User: A phenylalanine sits in a loop beside the helices of this target, a Prevotella transposase/invertase of the TIGR01784 family. How does the starting minibinder meet it?

Target: MKIDGLSPMERMAYEQNLYAYRDIKNGLDSAWRIGFEEGFAKGFAKGFAKGFAEEEFKTKKRAARMMKAKGFDVSVISEITGLSEDQIVKL

Starting binder: MTPDEARKIAILEKLESIMGSLRDQQAEEKREAKTEPTRAGFQMILNQAIYNRANALYNRTVRELA

Backbone model:
């Protein structure tokens, strides 16, 4: 699996997910474990980037909506959440 | 006080509210991690990043009032 190009925060999340993966692997019998390990490792690499991006967008939107309700300027919301001003206006 | 000072104080009050909400969310995500560790882990990391940026703006605004 490759983690090149991940931000420090993405690397931390990646590492936490590897720990969860190891726990699941340790609980399976040997025949299922070998098949699961190969399938999970391949799917994990592809699914991690997508899953993190989905959660990133959801988390940023939730924070942005809270800040809009408090009356923050769009520029401040963009600075704190990392969403574009166009994305914030559409919320 | 000046209008600029009033604006900065209002920003600080709003930031305290949002930062409190983000801490509450982290506590919820920590509880969710017992059953959904992958998703909760992503959420906790991302919430912390947003909290850190809010805190940085808070501290910068306090220095500007000094």
């Amino acid at each position: 699996m490759k983690i090149d190009g991940l931000s420090p925060m993405e690397r931390m999340a990646y590492e936490q997910n590897l720990y969860a993966y190891r726990d699941i692997k340790n609980g399976l019998d040997s025949a299922w474990r070998i098949g699961f390990e190969e399938g999970f490792a391949k799917g994990f690499a592809k699914g991690f980037a997508k899953g993190f991006a989905e959660e990133e967008f959801k988390t940023k939107k939730r924070a942005a909506r809270m800040m809009k309700a408090k009356g923050f300027d769009v520029s401040v919301i963009s600075e704190i959440t990392g969403l574009s001003e166009d994305q914030i206006v559409k919320l | 006080m000046t209008p600029d000072e009033a604006r900065k104080i209002a920003i600080l009050e709003k930031l305290e509210s949002i930062m409190g909400s983000l801490r509450d969310q982290q506590a919820e995500e920590k509880r969710e991690a017992k059953t959904e560790p992958t998703r909760a882990g992503f959420q906790m990391i991302l919430n912390q990043a947003i909290y850190n940026r809010a805190n940085a703006l808070y501290n910068r605004t306090v220095r500007e009032l000094a």

Expert: Binder helix 1 covers that residue, target Phe72, along with Met66 and Lys70. Helix 2 runs from target Phe48 to Ile80. All structures and binding effects here are computed predictions, not laboratory measurements. Each round is compared with the reference, the best design so far.

User: Ile11 grazes target Phe72, and Glu29 forms a salt bridge with target Arg62. Evaluate I11L+E29L: better binder, worse binder, or equivalent?

Expert: A better binder, as predicted, and the new reference. Leu11 settles against Phe72, while Leu29 has no lasting contact. Better hydrophobic packing may outweigh the lost bridge, though neither swap is isolated.

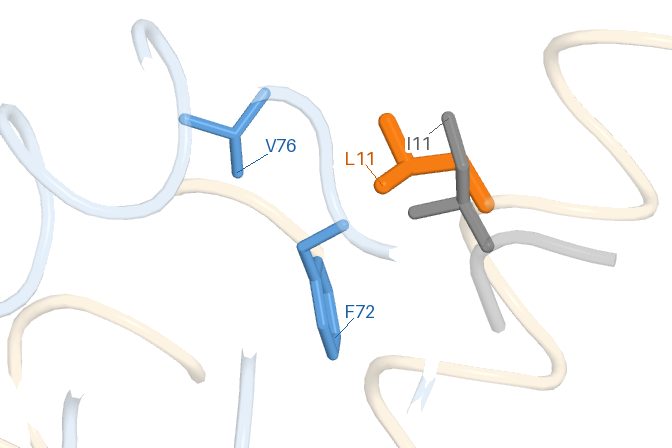
I11L near target Phe72 and Val76, with the old side chain gray, the new orange and target residues blue. Here and below, any dashes link polar atoms that lie close in one sampled model; the text counts only contacts that most of the models share.

User: Lys14 touches target Gly71 and Phe72, hydrogen-bonding to the glycine's backbone, and Ile45 meets target Glu10. Does K14L+I45N favour binding or disfavour it?

Expert: The prediction strongly disfavours it, so the reference stays. No reliable binding arrangement emerges. Leucine's side chain cannot make that bond and asparagine offers less nonpolar surface, so either could matter.

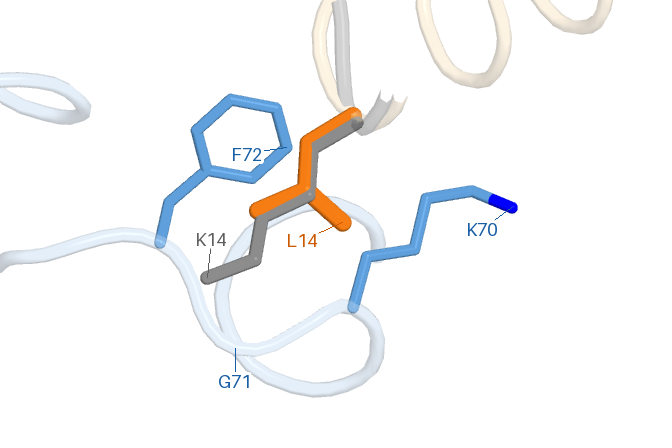
K14L overlaid on the reference pose, near target Lys70, Gly71 and Phe72.

User: Ile18 lies against target Met66, Met67, Lys70 and Phe72, while Gln25 brushes target Arg62. What's the effect of I18Y+Q25V?

Expert: Positive, by prediction, and both carry forward. In a shifted pose, Tyr18 keeps those neighbours and hydrogen-bonds to target Ala63's backbone, while Val25 reaches Met66. The ring may fill this pocket better, though Val25 could contribute.

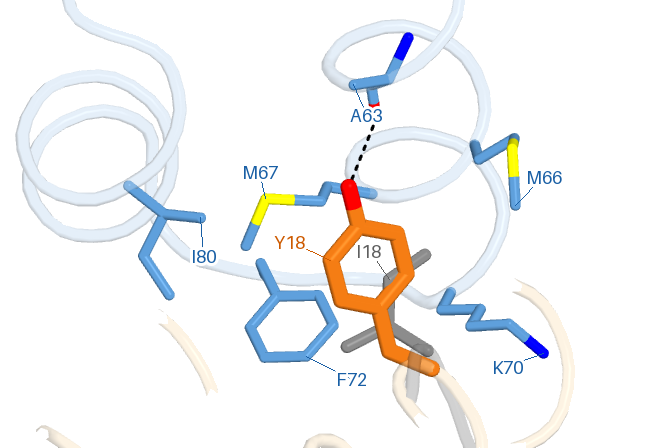
I18Y, with the old binder overlaid on the new pose, among target Ala63, Met66, Met67 and Phe72.

User: Leu29 now skims target Arg62, and Lys30 has no steady partner. Would L29N+K30Y help or hurt?

Expert: It is predicted to hurt, and is dropped. Neither new residue holds onto the target, so contacts don't explain the loss.

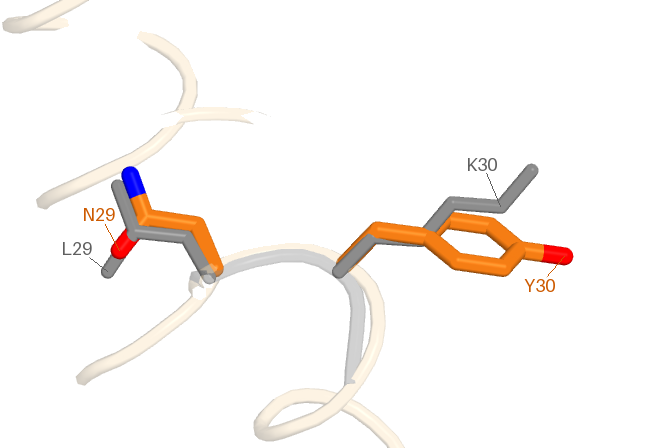
L29N+K30Y, with the old binder overlaid on the new pose and no target residue close enough to draw.

User: Tyr18 bonds to target Ala63 in its pocket, and Gly41 in helix 2 grazes target Phe36. Does Y18Q+G41V improve binding, or is it a liability?

Expert: Neither; it's computed as neutral, and the reference stands. Gln18 keeps the packing but bonds to target Lys70 instead, while Val41 meets target Phe36 and Phe40. Gains and losses may cancel.

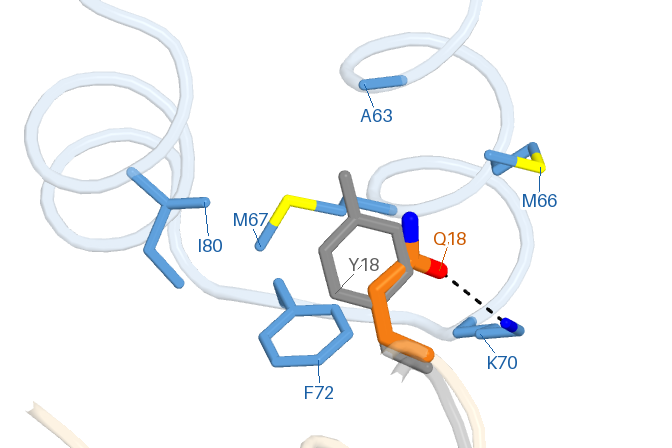
Y18Q among target Ala63, Met66, Met67, Lys70 and Phe72.

User: Leu46 in helix 2 touches target Phe52, Glu55, Glu56 and Thr59. Is L46A better, worse, or equivalent?

Expert: A better predicted binder, and the new reference. Ala46 keeps only Glu56 and Thr59, but the pose shifts and binder Ile50 regains target Thr59 and Lys60. A small side chain probably lets the helix seat better.

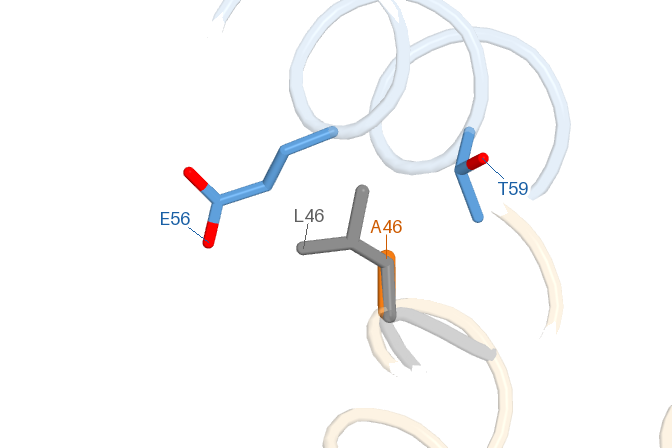
L46A, with the old binder overlaid on the new pose, beside target Glu56 and Thr59.

User: Tyr18 fills the pocket by target Met67, and Arg53 rests on target Ile80, hydrogen-bonding to its backbone. Does Y18P+R53W favour binding or disfavour it?

Expert: It heavily disfavours modelled binding and is discarded. The binder has no dependable placement. Proline may disrupt helix 1, and tryptophan may be unable to replace arginine's bond.

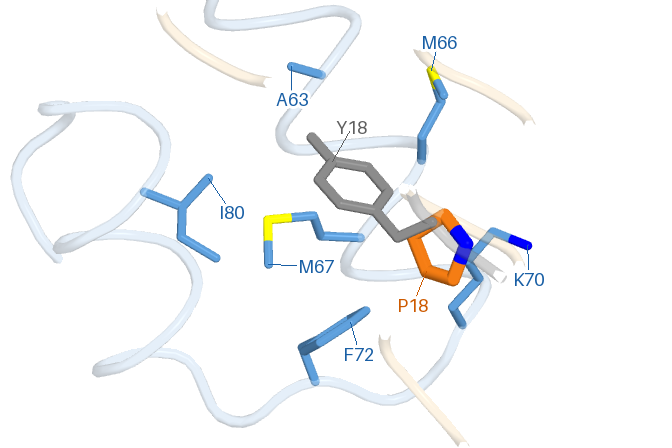
Y18P overlaid on the reference pose, among target Met66, Met67, Lys70 and Phe72.

User: Ala33 in helix 1 touches target Met9. What's the effect of A33S?

Expert: Neutral in the prediction, so alanine stays. Serine loses that contact, which suggests it contributes little.

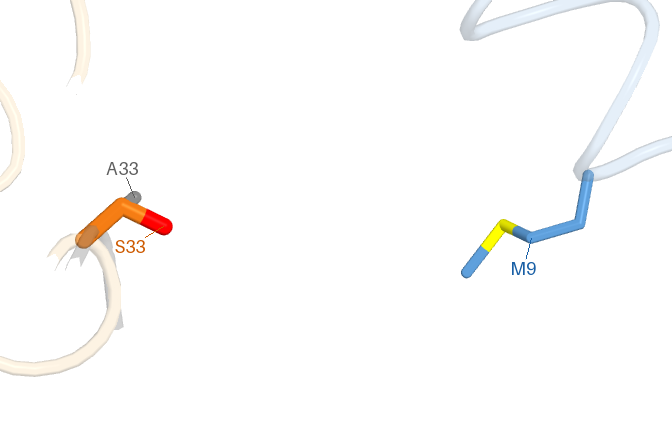
A33S beside target Met9.

User: Ser17 hydrogen-bonds to target Lys70, and Phe42 lies across target Phe48, Gly51, Phe52 and Glu55. Would S17W+F42T help or hurt?

Expert: Hurt, by a large predicted margin, so neither is kept. The pose moves, Trp17 touches Lys70 without the bond, and Thr42 misses Phe48 and Gly51. Either loss could be responsible.

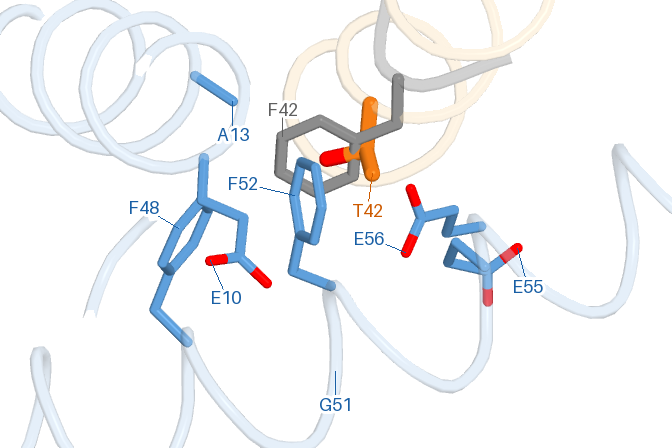
F42T near target Phe48, Gly51, Phe52 and Glu55.

User: Ala46 meets target Glu56 and Thr59, and Arg53 bonds to target Ile80. Is A46H+R53Y an improvement or a liability?

Expert: A major predicted liability, leaving the reference unchanged. His46 bonds to the backbone of target Phe52 and Glu56 in a shifted pose. Tyr53 touches target Met9 and Ile80 without arginine's bond. The new bonds apparently cannot offset that loss or the added bulk.

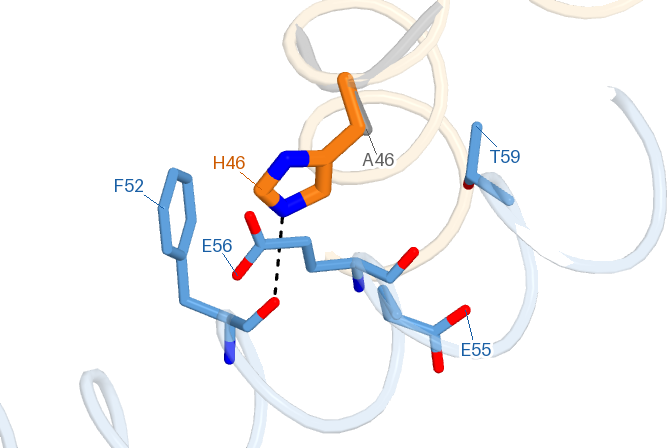
A46H, with the old binder overlaid on the new pose, near target Phe52, Glu55, Glu56 and Thr59.

User: Evaluate R53L alone, replacing that same partner of target Ile80's backbone.

Expert: A far worse predicted binder, so arginine stays. Leucine still touches Ile80, but the bond vanishes, the pose shifts and binder Ala54 loses Ile80. This round suggests the position needs a long hydrogen-bond donor, as packing alone falls short.

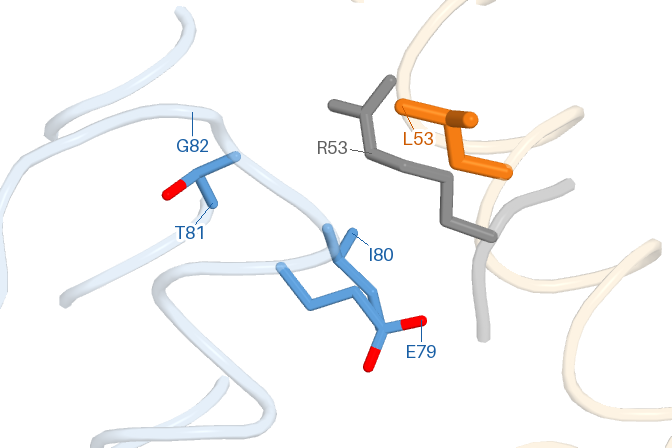
R53L beside target Glu79, Ile80, Thr81 and Gly82.

User: Leu15 contacts target Phe72, and Val25 contacts target Met66. Does L15F+V25L favour binding or disfavour it?

Expert: Disfavours it, as modelled, and both are dropped. Phe15 adds target Val76 and Ile80, while Leu25 trades Met66 for target Arg62. Wider contact need not mean better fit, and the cause remains unclear.

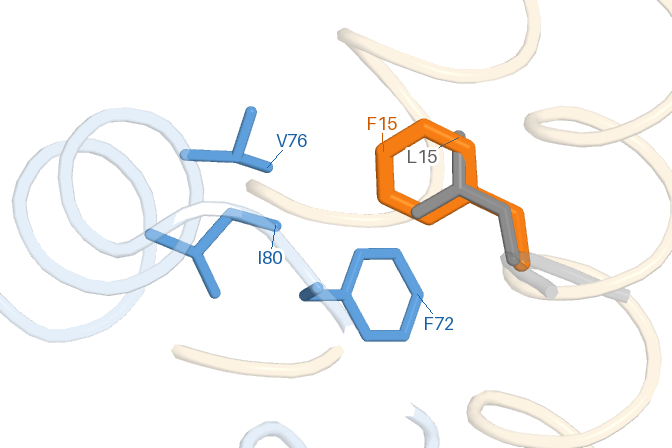
L15F near target Phe72, Val76 and Ile80.

User: Thr38 brushes target Ala13, and Ala54 sits against target Ile80. What's the effect of T38L+A54W?

Expert: Sharply negative in the prediction; the reference holds. No convincing complex forms, plausibly because tryptophan overfills alanine's space, though Leu38 may share the blame.

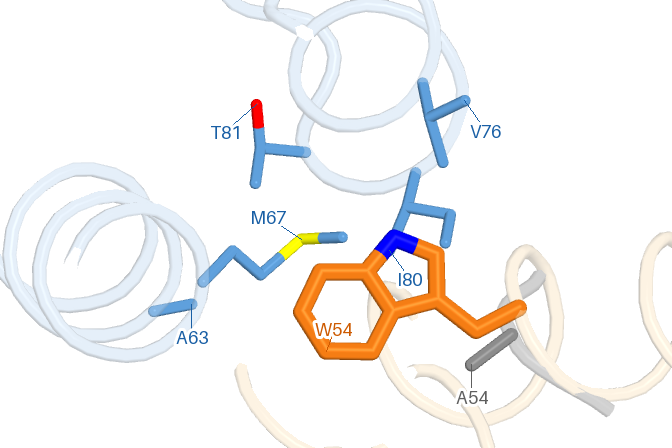
A54W overlaid on the reference pose, near target Ala63, Met67 and Ile80.

User: Lys14 bonds to target Gly71 beside Phe72, and Phe42 covers the patch around target Gly51. Would K14E+F42I help or hurt?

Expert: It is expected to hurt, and isn't kept. Glu14 retains Phe72 but loses the backbone bond, and Ile42 reaches only target Phe52 and Glu55. Both losses plausibly count.

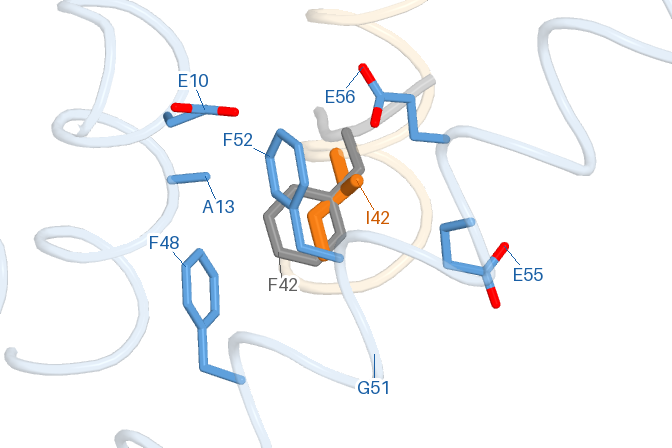
F42I near target Phe48, Gly51, Phe52 and Glu55.

User: On that same patch, does F42Y improve binding, or is it a liability?

Expert: Neither; predicted binding is about the same, and Phe42 stays. Tyrosine keeps target Phe48, Gly51, Phe52 and Glu55. The flat ring seems to be what matters, perhaps because glycine leaves room for it.

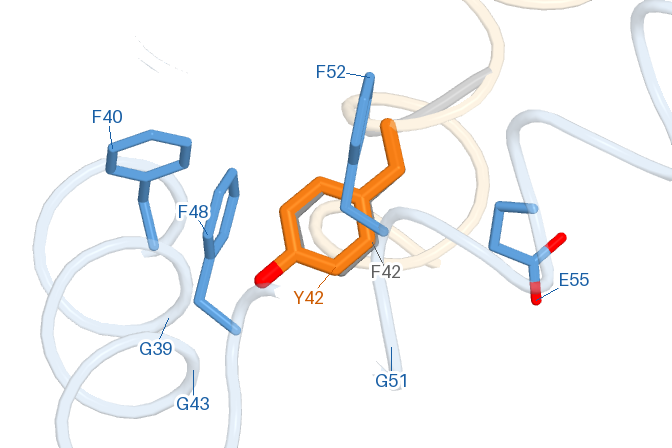
F42Y, with the old binder overlaid on the new pose, near target Phe48, Gly51 and Phe52.

User: Ala46 rests against target Glu56 and Thr59. Is A46I better, worse, or equivalent?

Expert: A worse predicted binder, so alanine remains. Ile46 adds target Phe52, but binder Ile50 loses Thr59. As with leucine, bulk here seems to cost packing one turn along.

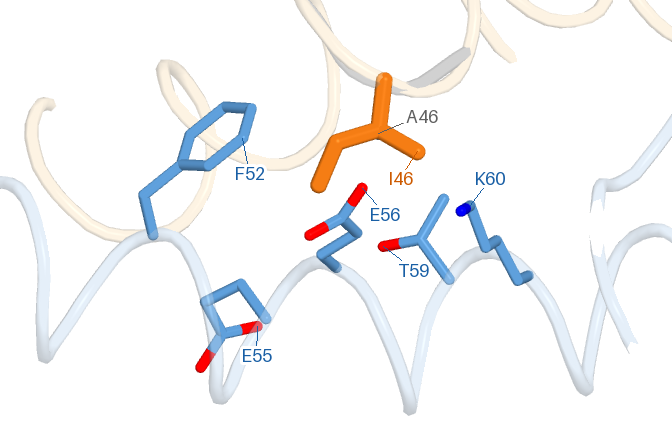
A46I, with the old binder overlaid on the new pose, near target Phe52, Glu56 and Thr59.

User: Pro37 has no lasting target contact, while Phe42 spans target Phe48 to Glu55. Does P37K+F42R favour binding or disfavour it?

Expert: The prediction disfavours it, and the reference stays. Lys37 finds no steady partner, and Arg42 keeps the patch except Phe48. That fits a preference for an aromatic ring, without isolating it.

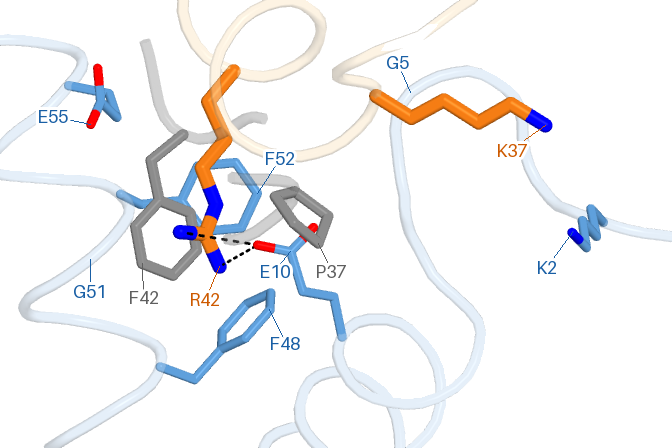
P37K+F42R with nearby target residues, including Glu10, Phe48, Phe52 and Glu55.

User: Tyr18 bonds to target Ala63 in the pocket, and Ser21 only skims target Met66 and Lys70. What's the effect of Y18F+S21D?

Expert: Positive, as computed, making this the reference. Phe18 gives up the bond but adds packing against target Ala63 and Ile80. Asp21 touches Met66 and forms a salt bridge with Lys70. Hydrophobic fit, charge pairing or both could explain the gain.

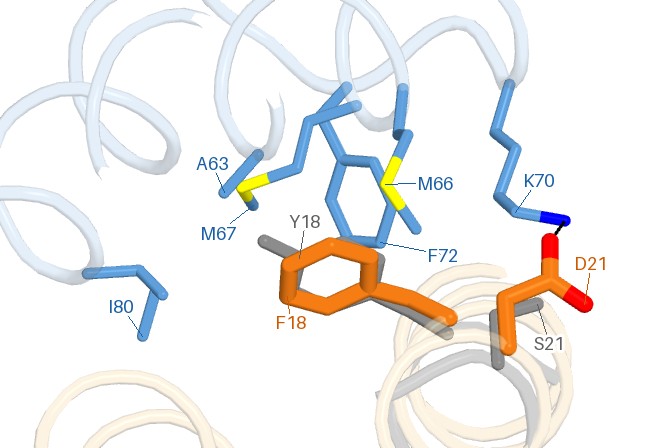
Y18F+S21D among target Ala63, Met66, Lys70, Phe72 and Ile80.

User: Ile50 contacts target Thr59, Lys60 and Ala63, and binder Arg60 forms a salt bridge with target Glu79. Does I50E+R60H improve binding, or is it a liability?

Expert: It's a severe predicted liability, and is discarded. Glu50 touches target Ala63 and Thr81, and His60 loses the bridge. Burying a charge and breaking a charge pair may both be costly.

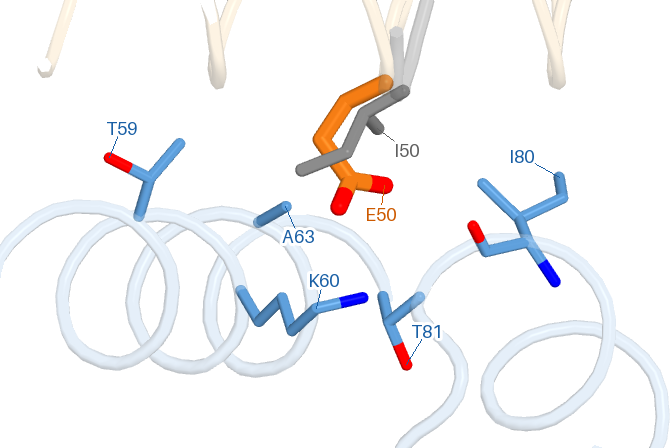
I50E near target Thr59, Lys60, Ala63 and Thr81.

User: Which design ranks highest overall?

Expert: The one carrying I11L+I18F+S21D+Q25V+E29L+L46A, predicted to bind far better than the start, with a confidently modelled interface.

Final binder: MTPDEARKIALLEKLESFMGDLRDVQAELKREAKTEPTRAGFQMIANQAIYNRANALYNRTVRELA

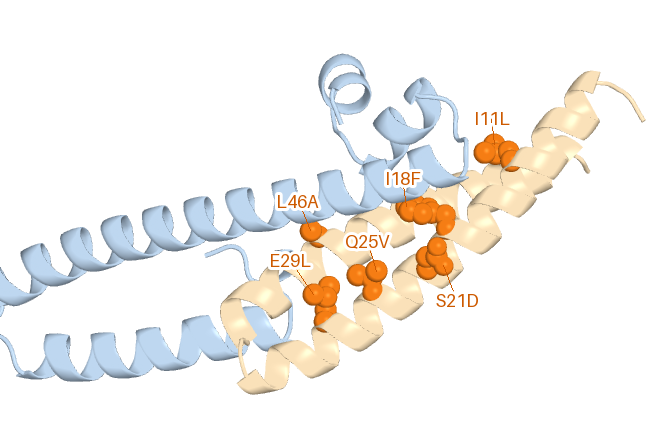
The final complex, target pale blue and binder pale orange, with side chains that differ from the start as orange spheres.

User: What does this target want from a binder?

Expert: On helix 1, the predictions favour Leu11 and Leu15 against target Phe72, with Phe18 in the pocket by target Met66 and Met67. Polar contacts border that hydrophobic core: Lys14 bonds to target Gly71, while Ser17 and Asp21 engage target Lys70.

On helix 2, they favour phenylalanine or tyrosine at 42, small alanines at 46 and 54, hydrophobic Ile50, Arg53 bonding to target Ile80's backbone, and Arg60 opposite target Glu79. Single swaps inform positions 42, 46 and 53; the rest is inferred from pairs.

They argue against bulk at 46 or 54, proline at 18, an acid at 50, and losing the ring at 42 or the backbone bonds from 14 and 53.